The target is a RiboL-PSP-HEPN domain-containing protein from Paraburkholderia.

Target sequence: MSFDTDWWAHTEAPANPHRIFLDSYHHVGDILADHGGADGTSLINRMVFVQQFGALEAYLGDTLVKQVMADTGAVRKLLRSDRTLMTRSFGLADVLDEPDIVRREVKSYLKSLLYHRLDQASSLYQNVLDINIWPSPTVRAELFKAVAYRHDCVHRNGYDLEGTKLNIFTKGWVQNIADATKSVADCIEGQL

Starting binder sequence: SNLAYLRVLSEEQLERMWRAYVDWENEDDEEKRAVKARKYSLLKLLAQEQYAEYKREEERRRRQ

Backbone model:
Amino acid sequence: MSFDTDWWAHTEAPANPHRIFLDSYHHVGDILADHGGADGTSLINRMVFVQQFGALEAYLGDTLVKQVMADTGAVRKLLRSDRTLMTRSFGLADVLDEPDIVRREVKSYLKSLLYHRLDQASSLYQNVLDINIWPSPTVRAELFKAVAYRHDCVHRNGYDLEGTKLNIFTKGWVQNIADATKSVADCIEGQL
Amino acid sequence: SNLAYLRVLSEEQLERMWRAYVDWENEDDEEKRAVKARKYSLLKLLAQEQYAEYKREEERRRRQ
């Protein structure tokens, strides 16, 4: 699930994922203004970026689960289109013992996915909910680049493939990415 | 997740939290990963408590 979620302490999806996302987003500007580092190698700027990106991941996962579990039609679309779920089967005894087994499997599957895989998330939203998560091609391109920087940030200790320390995390850049994450959430909310 | 607590962390606290996050994200072993996730969650909880104390102190000063 999202790295911003205390998955050990809270197993239920939140009632209002959009509100939780907005609470995170609304602090970005103030934190950067009051405490942000001057250059793009700043640790606090990286932390704001990673945590705000994580807020988008949590929003995508929690919102998808909420919408699918509330709509039998969405469950059917998912079962008929998802490569993993299409081949899942149960015996009659399994269904008798647990009448909600299909819904449990769908919910568990959706919670198991990695929502920073934006191509996968985008496909799920489109195929299952008929929602285009992208407000524009520009936002899409910016967030795919941000995913790549997140990967280097986390898995290369803030260095790129060539061993050069990443210097992209300026206050302006981080704010721009936060705004892009909000525009995706807004775009989704407008289609719910 | 509310990011406000980042405002009250020292550079040393920020580095400790960042290292815990990175260690968790880079751990492939399921049991070890769960332990590291708890460490990161605990550090975040302590930071949130520190922020809550900061807010209480700020409120007390405003009433004076």

All structures and binding outcomes here are computed predictions rather than measurements.

Trial 1 makes two mutations, R7→D and E11→G. The binder's predicted hold on the target is far looser, and no reliable bound arrangement emerges. In the starting design, R7 in the first helix lies against target I31 and H35 and forms a salt bridge with D34, while binder E11 only grazes target L43. Aspartate probably replaces attraction to D34 with repulsion, though glycine may also destabilize the start of the second helix.

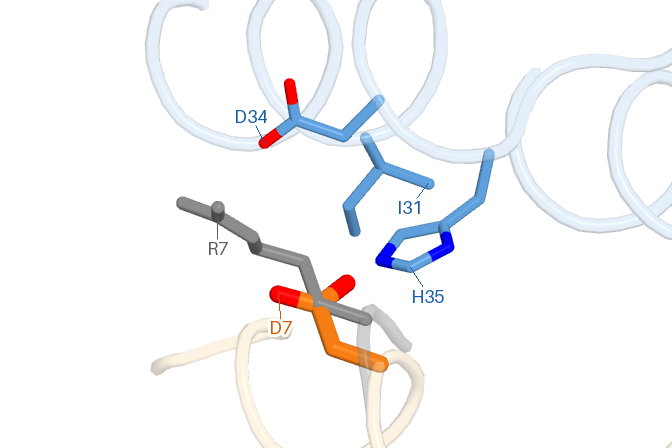
R7→D near target I31, D34 and H35, with the old side chain gray, the new one orange and target residues blue. Throughout, dashed lines are the polar contacts of just the one model drawn; only those that persist from model to model count as bonds in the text.

In trial 2, the binder is altered by E15→D and M17→Q. Its modelled grip is greatly loosened, leaving its placement uncertain. Both positions are in the second helix, where E15 rests against target L43 and M17 against target M47. Aspartate has a shorter reach than glutamate, and glutamine is more polar than methionine, so either could cover this hydrophobic patch less well.

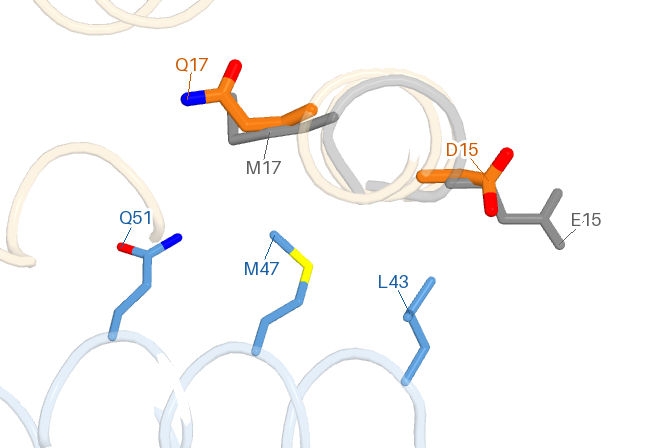
M17→Q and E15→D beside target L43, M47 and Q51.

The variant in trial 3, with N2→L and E11→W, is predicted to lose much strength against the running best and has no dependable docking position. Binder N2, in the opening loop, hydrogen-bonds to target H27, which a leucine side chain cannot do. Tryptophan also adds considerable bulk where E11 only brushes target L43. Either mutation could be responsible.

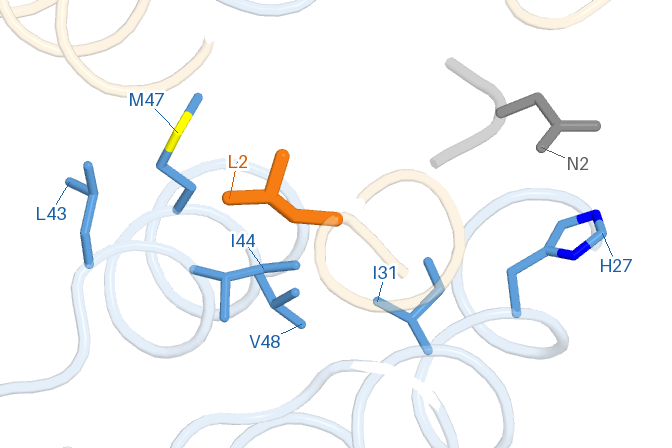
N2→L, overlaid on the earlier design's pose, with target H27, I31 and M47 among the residues drawn.

Trial 4 brings L14→D and Y40→R. The computed hold is much looser, with no trustworthy model of the complex. Binder L14 nestles among target L43, I44 and M47, where a charged aspartate would give up water without finding a partner. That is a likely cost, although the mutation in the third helix also removes the tyrosine that hydrogen-bonds to target Q51.

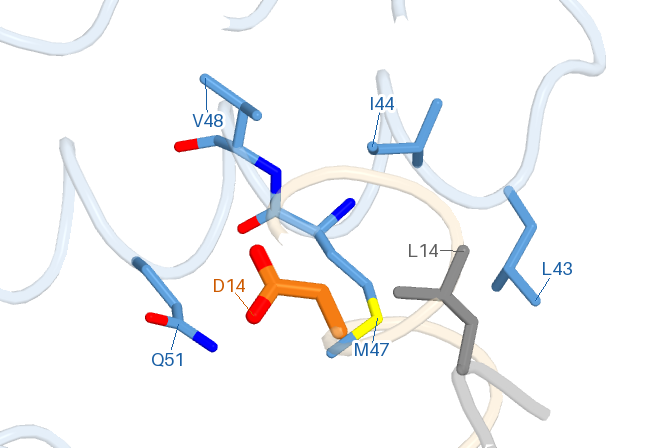
L14→D, superimposed on the earlier design's pose, near target L43, I44 and M47.

Trial 5 alters the first helix by L6→F and R7→M. The predicted grip is tightened, and this variant becomes the running best. Where L6 touches target M47 and V48, the larger phenylalanine also reaches I31, I44 and Q51. Methionine gives up the salt bridge to target D34 but keeps the contacts with I31 and H35, including a backbone hydrogen bond to H35. Binder L14 loses touch with target L43. Fuller hydrophobic coverage plausibly explains the gain, and the salt bridge appears dispensable in this combination.

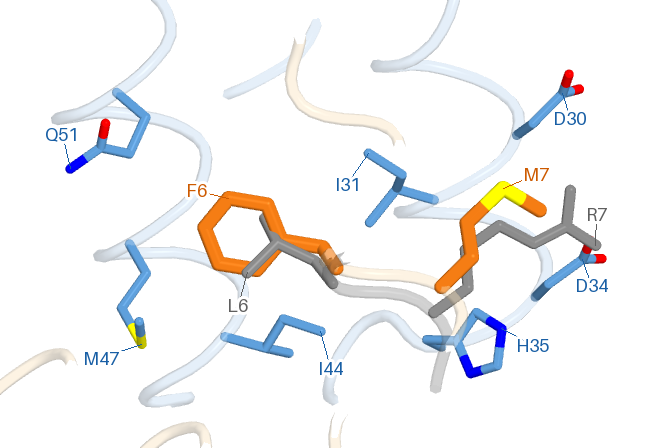
L6→F and R7→M among target I31, D34, H35, I44, M47 and Q51.

With L3→Y and M7→E, the interaction in trial 6 is expected to be far weaker than that of the running best, and the binder finds no convincing position. Binder L3 fits against target I31 and Q51, where tyrosine may be too large. Glutamate replaces the methionine lying along target I31 and H35 and, as in trial 1, puts a negative charge near D34.

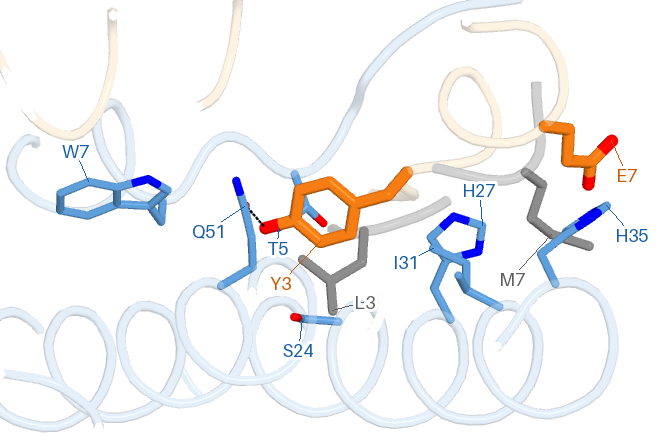
L3→Y and M7→E near target H27, I31, H35 and Q51.

Trial 7 combines Y5→A, E25→K and E30→A. The modelled hold is looser. Binder Y5 only skims target Q51, and neither alanine makes a lasting contact. Position 25, in the second helix, stays against target V154, but reversing its charge swaps a salt bridge with R150 for one with D4. The binder shifts, separating its M7 from target H35 and its M17 from M47, and breaking its Y40 hydrogen bond to Q51. The new salt bridge seems not to repay these losses.

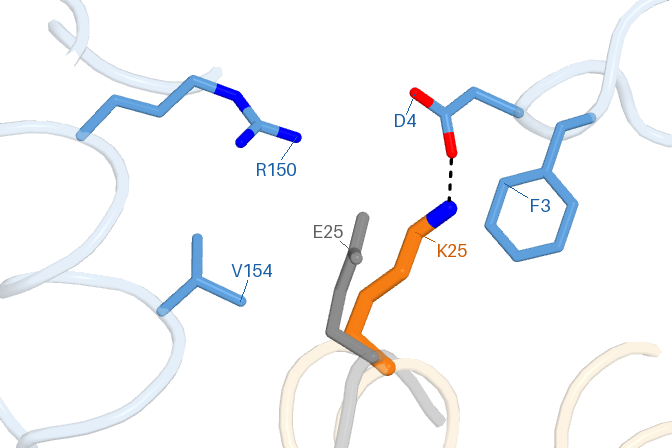
E25→K with target F3, D4, R150 and V154.

In trial 8, the third helix is altered by E30→M and R33→M. The computed grip is loosened. Neither position touches the target consistently before or after. Elsewhere, binder N2 gains a hydrogen bond to target H27 and binder L3 meets target S24, so the contacts do not explain the decline.

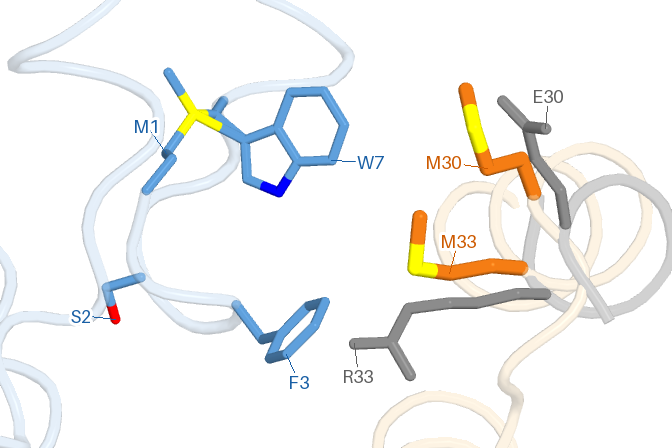
R33→M and E30→M with target M1, S2, F3 and W7.

The A4→L and Q48→E variant of trial 9 gains predicted strength over the running best, and both mutations are carried forward. Leucine, like alanine, sits against target H27, but offers the ring more nonpolar surface. Neighbouring binder L3 now also touches H27 and forms a backbone hydrogen bond to it. Position 48 has no persistent target contact in either form. A snugger fit around H27 is a reasonable explanation, though the mutations are not tested separately.

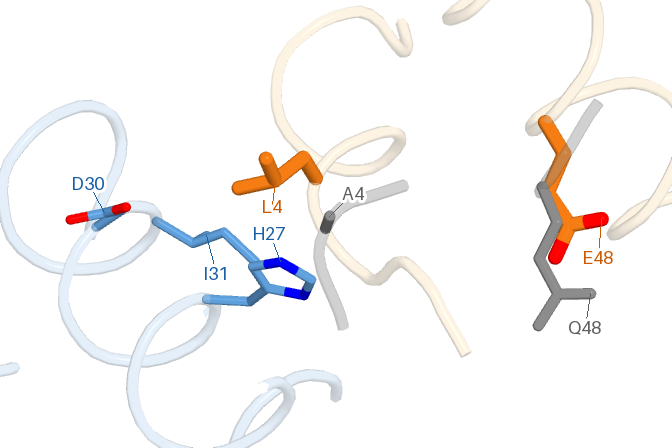
A4→L and Q48→E, shown with target H27, D30 and I31.

Trial 10 introduces S1→D, F6→Y and E25→L. The expected hold is far looser. Binder position 1 loses its faint touch on target H27, while position 25 stays against target F3 and V154. Tyrosine at position 6 hydrogen-bonds to target Q51 and trades contact with I44 for V48. Meanwhile binder L3, M17 and Y21 part from target H27, M47 and V50, respectively. The added hydroxyl may disturb a mostly hydrophobic site, but it cannot be assigned the whole loss.

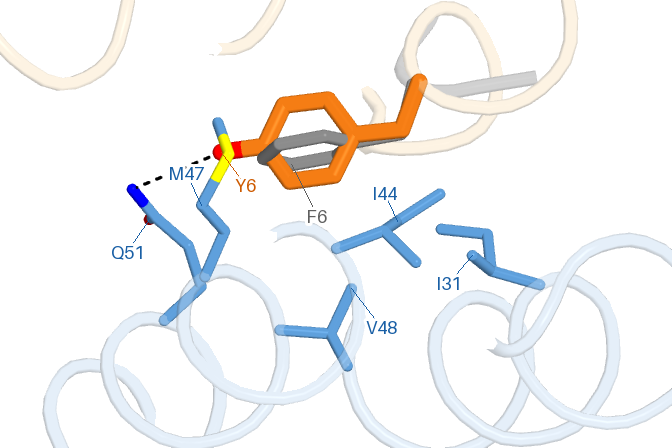
F6→Y among target I31, I44, M47, V48 and Q51.

In trial 11, the binder is altered by M7→D, W18→Y and A52→V. Its predicted grip is sharply loosened, and the bound arrangement becomes unreliable. Binder W18, in the second helix, spans target L43, M47, V50 and C153, a surface that the smaller tyrosine would probably cover less fully. Aspartate again brings negative charge to position 7, where methionine touches target D34. Binder A52 has no regular contact to lose.

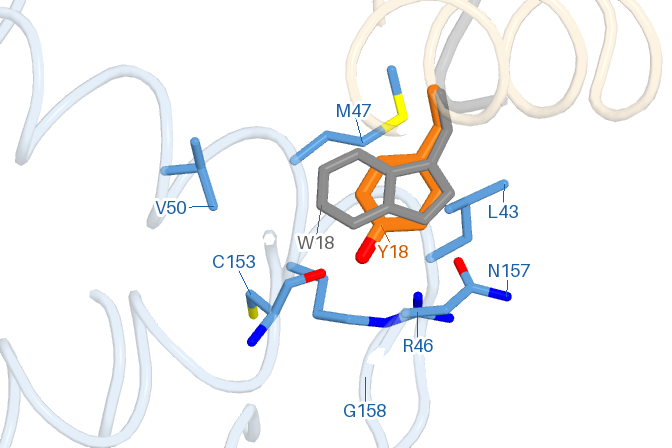
W18→Y, laid over the earlier design's pose, near target L43, M47, V50 and C153.

The trial 12 variant, with L4→Q and R33→K, loses modelled strength against the running best. Glutamine still touches target H27, but binder L3 loses both its contact and its backbone hydrogen bond there, and meets I31 instead. Binder F6 exchanges target I31 for V48, and position 33 loses a marginal contact with target F3. Together with trial 9, this suggests that leucine at position 4 helps seat its neighbour against H27.

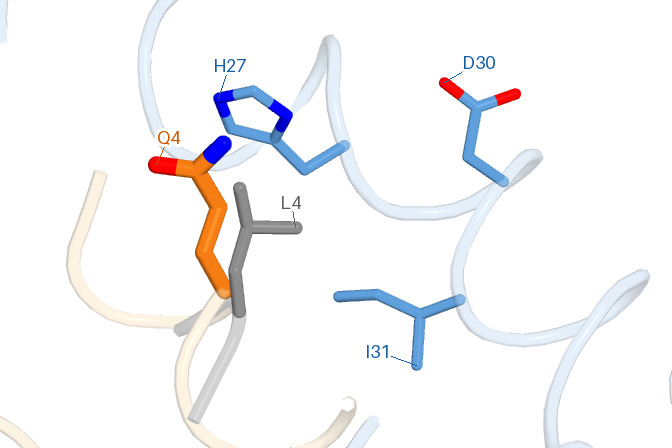
L4→Q beside target H27, D30 and I31.

Trial 13 makes L3→I, R19→Q and E53→A. The computed hold is tighter, and this variant becomes the running best. Isoleucine keeps leucine's contacts with target H27 and Q51, gives up S24 and the backbone hydrogen bond to H27, and reaches V28 and I31. Its branched shape may suit these nonpolar side chains. In the second helix, Q19 hydrogen-bonds to target N157, whereas arginine has no stable partner. Binder F6 trades target Q51 for V48, and position 53 stays out of steady contact. Both the new packing and the new hydrogen bond could contribute.

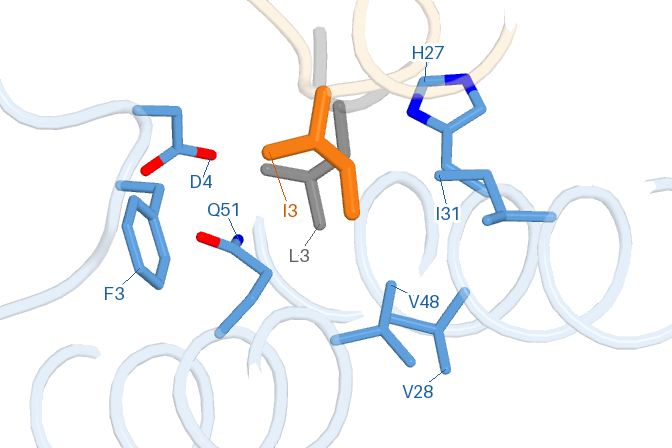
L3→I with target H27, V28, I31 and Q51.

In trial 14, the binder is altered by L14→V, E25→R and K44→Y. Its expected grip is greatly loosened, with no credible placement on the target. Valine is hydrophobic but may be too short to fill L14's place among target L43, I44 and M47. The other mutations remove the charges behind two salt bridges, binder E25 with target R150 and binder K44, in the third helix, with target D6. Arginine at position 25 could also repel R150.

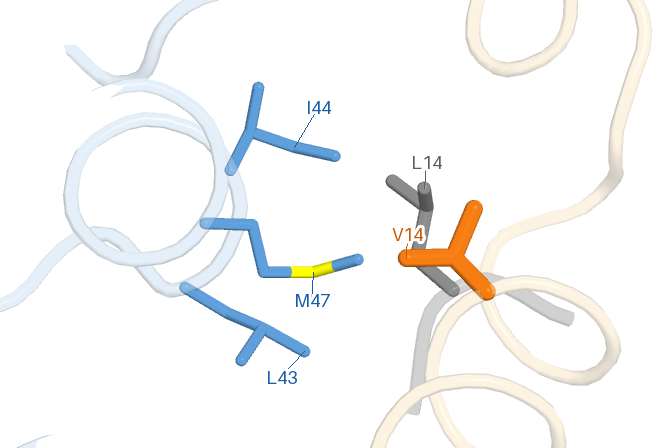
L14→V beside target L43, I44 and M47.

The E11→V, Y21→K and K44→H variant of trial 15 is predicted to be much weaker than the running best, and its position is unresolved. Binder Y21 lies against target M1, F3 and V50 and hydrogen-bonds to the M1 backbone, a combined role that flexible, charged lysine is unlikely to fill. Histidine, shorter and mostly neutral, is a poor substitute for K44 opposite target D6. Binder E11 has only a glancing contact with target L43.

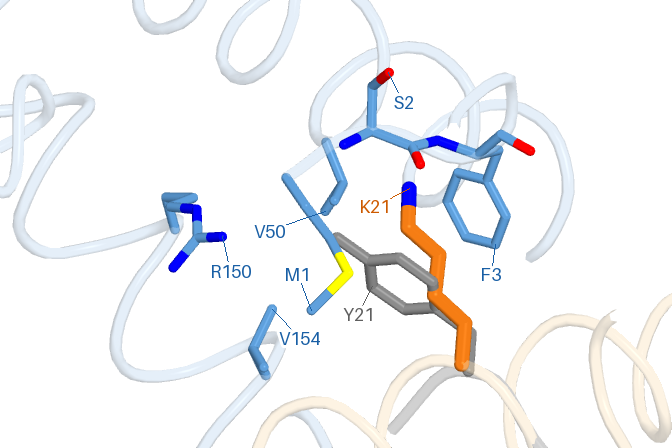
Y21→K, overlaid on the earlier design's pose, near target M1, F3, V50 and R150.

The best design overall comes from trial 13 and carries L3→I, A4→L, L6→F, R7→M, R19→Q, Q48→E and E53→A. Its interface is modelled with confidence, and its predicted binding is far stronger than that of the starting design.

Final binder sequence: SNILYFMVLSEEQLERMWQAYVDWENEDDEEKRAVKARKYSLLKLLAEEQYAAYKREEERRRRQ

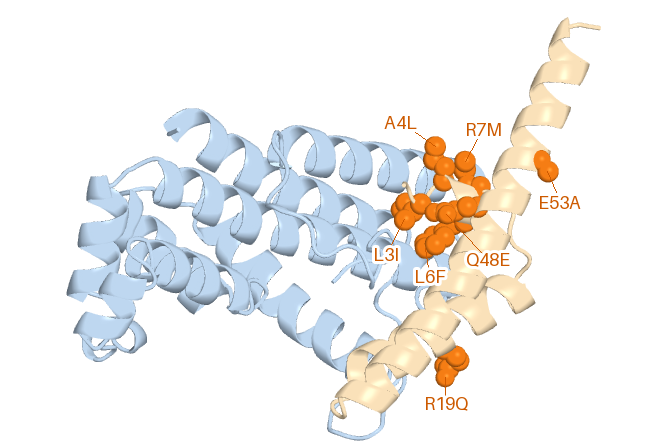
The whole final complex, with the target pale blue, the binder pale orange and side chains that differ from the start as orange spheres.

Against this target, the predictions favor broad hydrophobic coverage bordered by matched polar groups. Near the binder's start, they favor isoleucine at position 3 against target H27, V28 and I31, leucine at 4 against H27, phenylalanine at 6 against F3, I31, M47 and V48, and methionine at 7 against I31 and H35. In the second helix, they favor keeping L14, M17 and W18 over the target surface around M47, and aromatic Y21 against target M1, F3 and V50.

Around this core, the favored design pairs binder Q19 with target N157, E25 with R150, N26 with H155 and the V154 backbone, Y40 with the F3 backbone, and K44 with D6. The predictions disfavor acidic residues at binder position 7, smaller or more polar replacements in the hydrophobic core, tyrosine at 3 or 6, and the tested replacements of E25 and K44. Because every trial changes several residues together, these preferences are inferences, with the most repeated support for keeping negative charge away from target D34.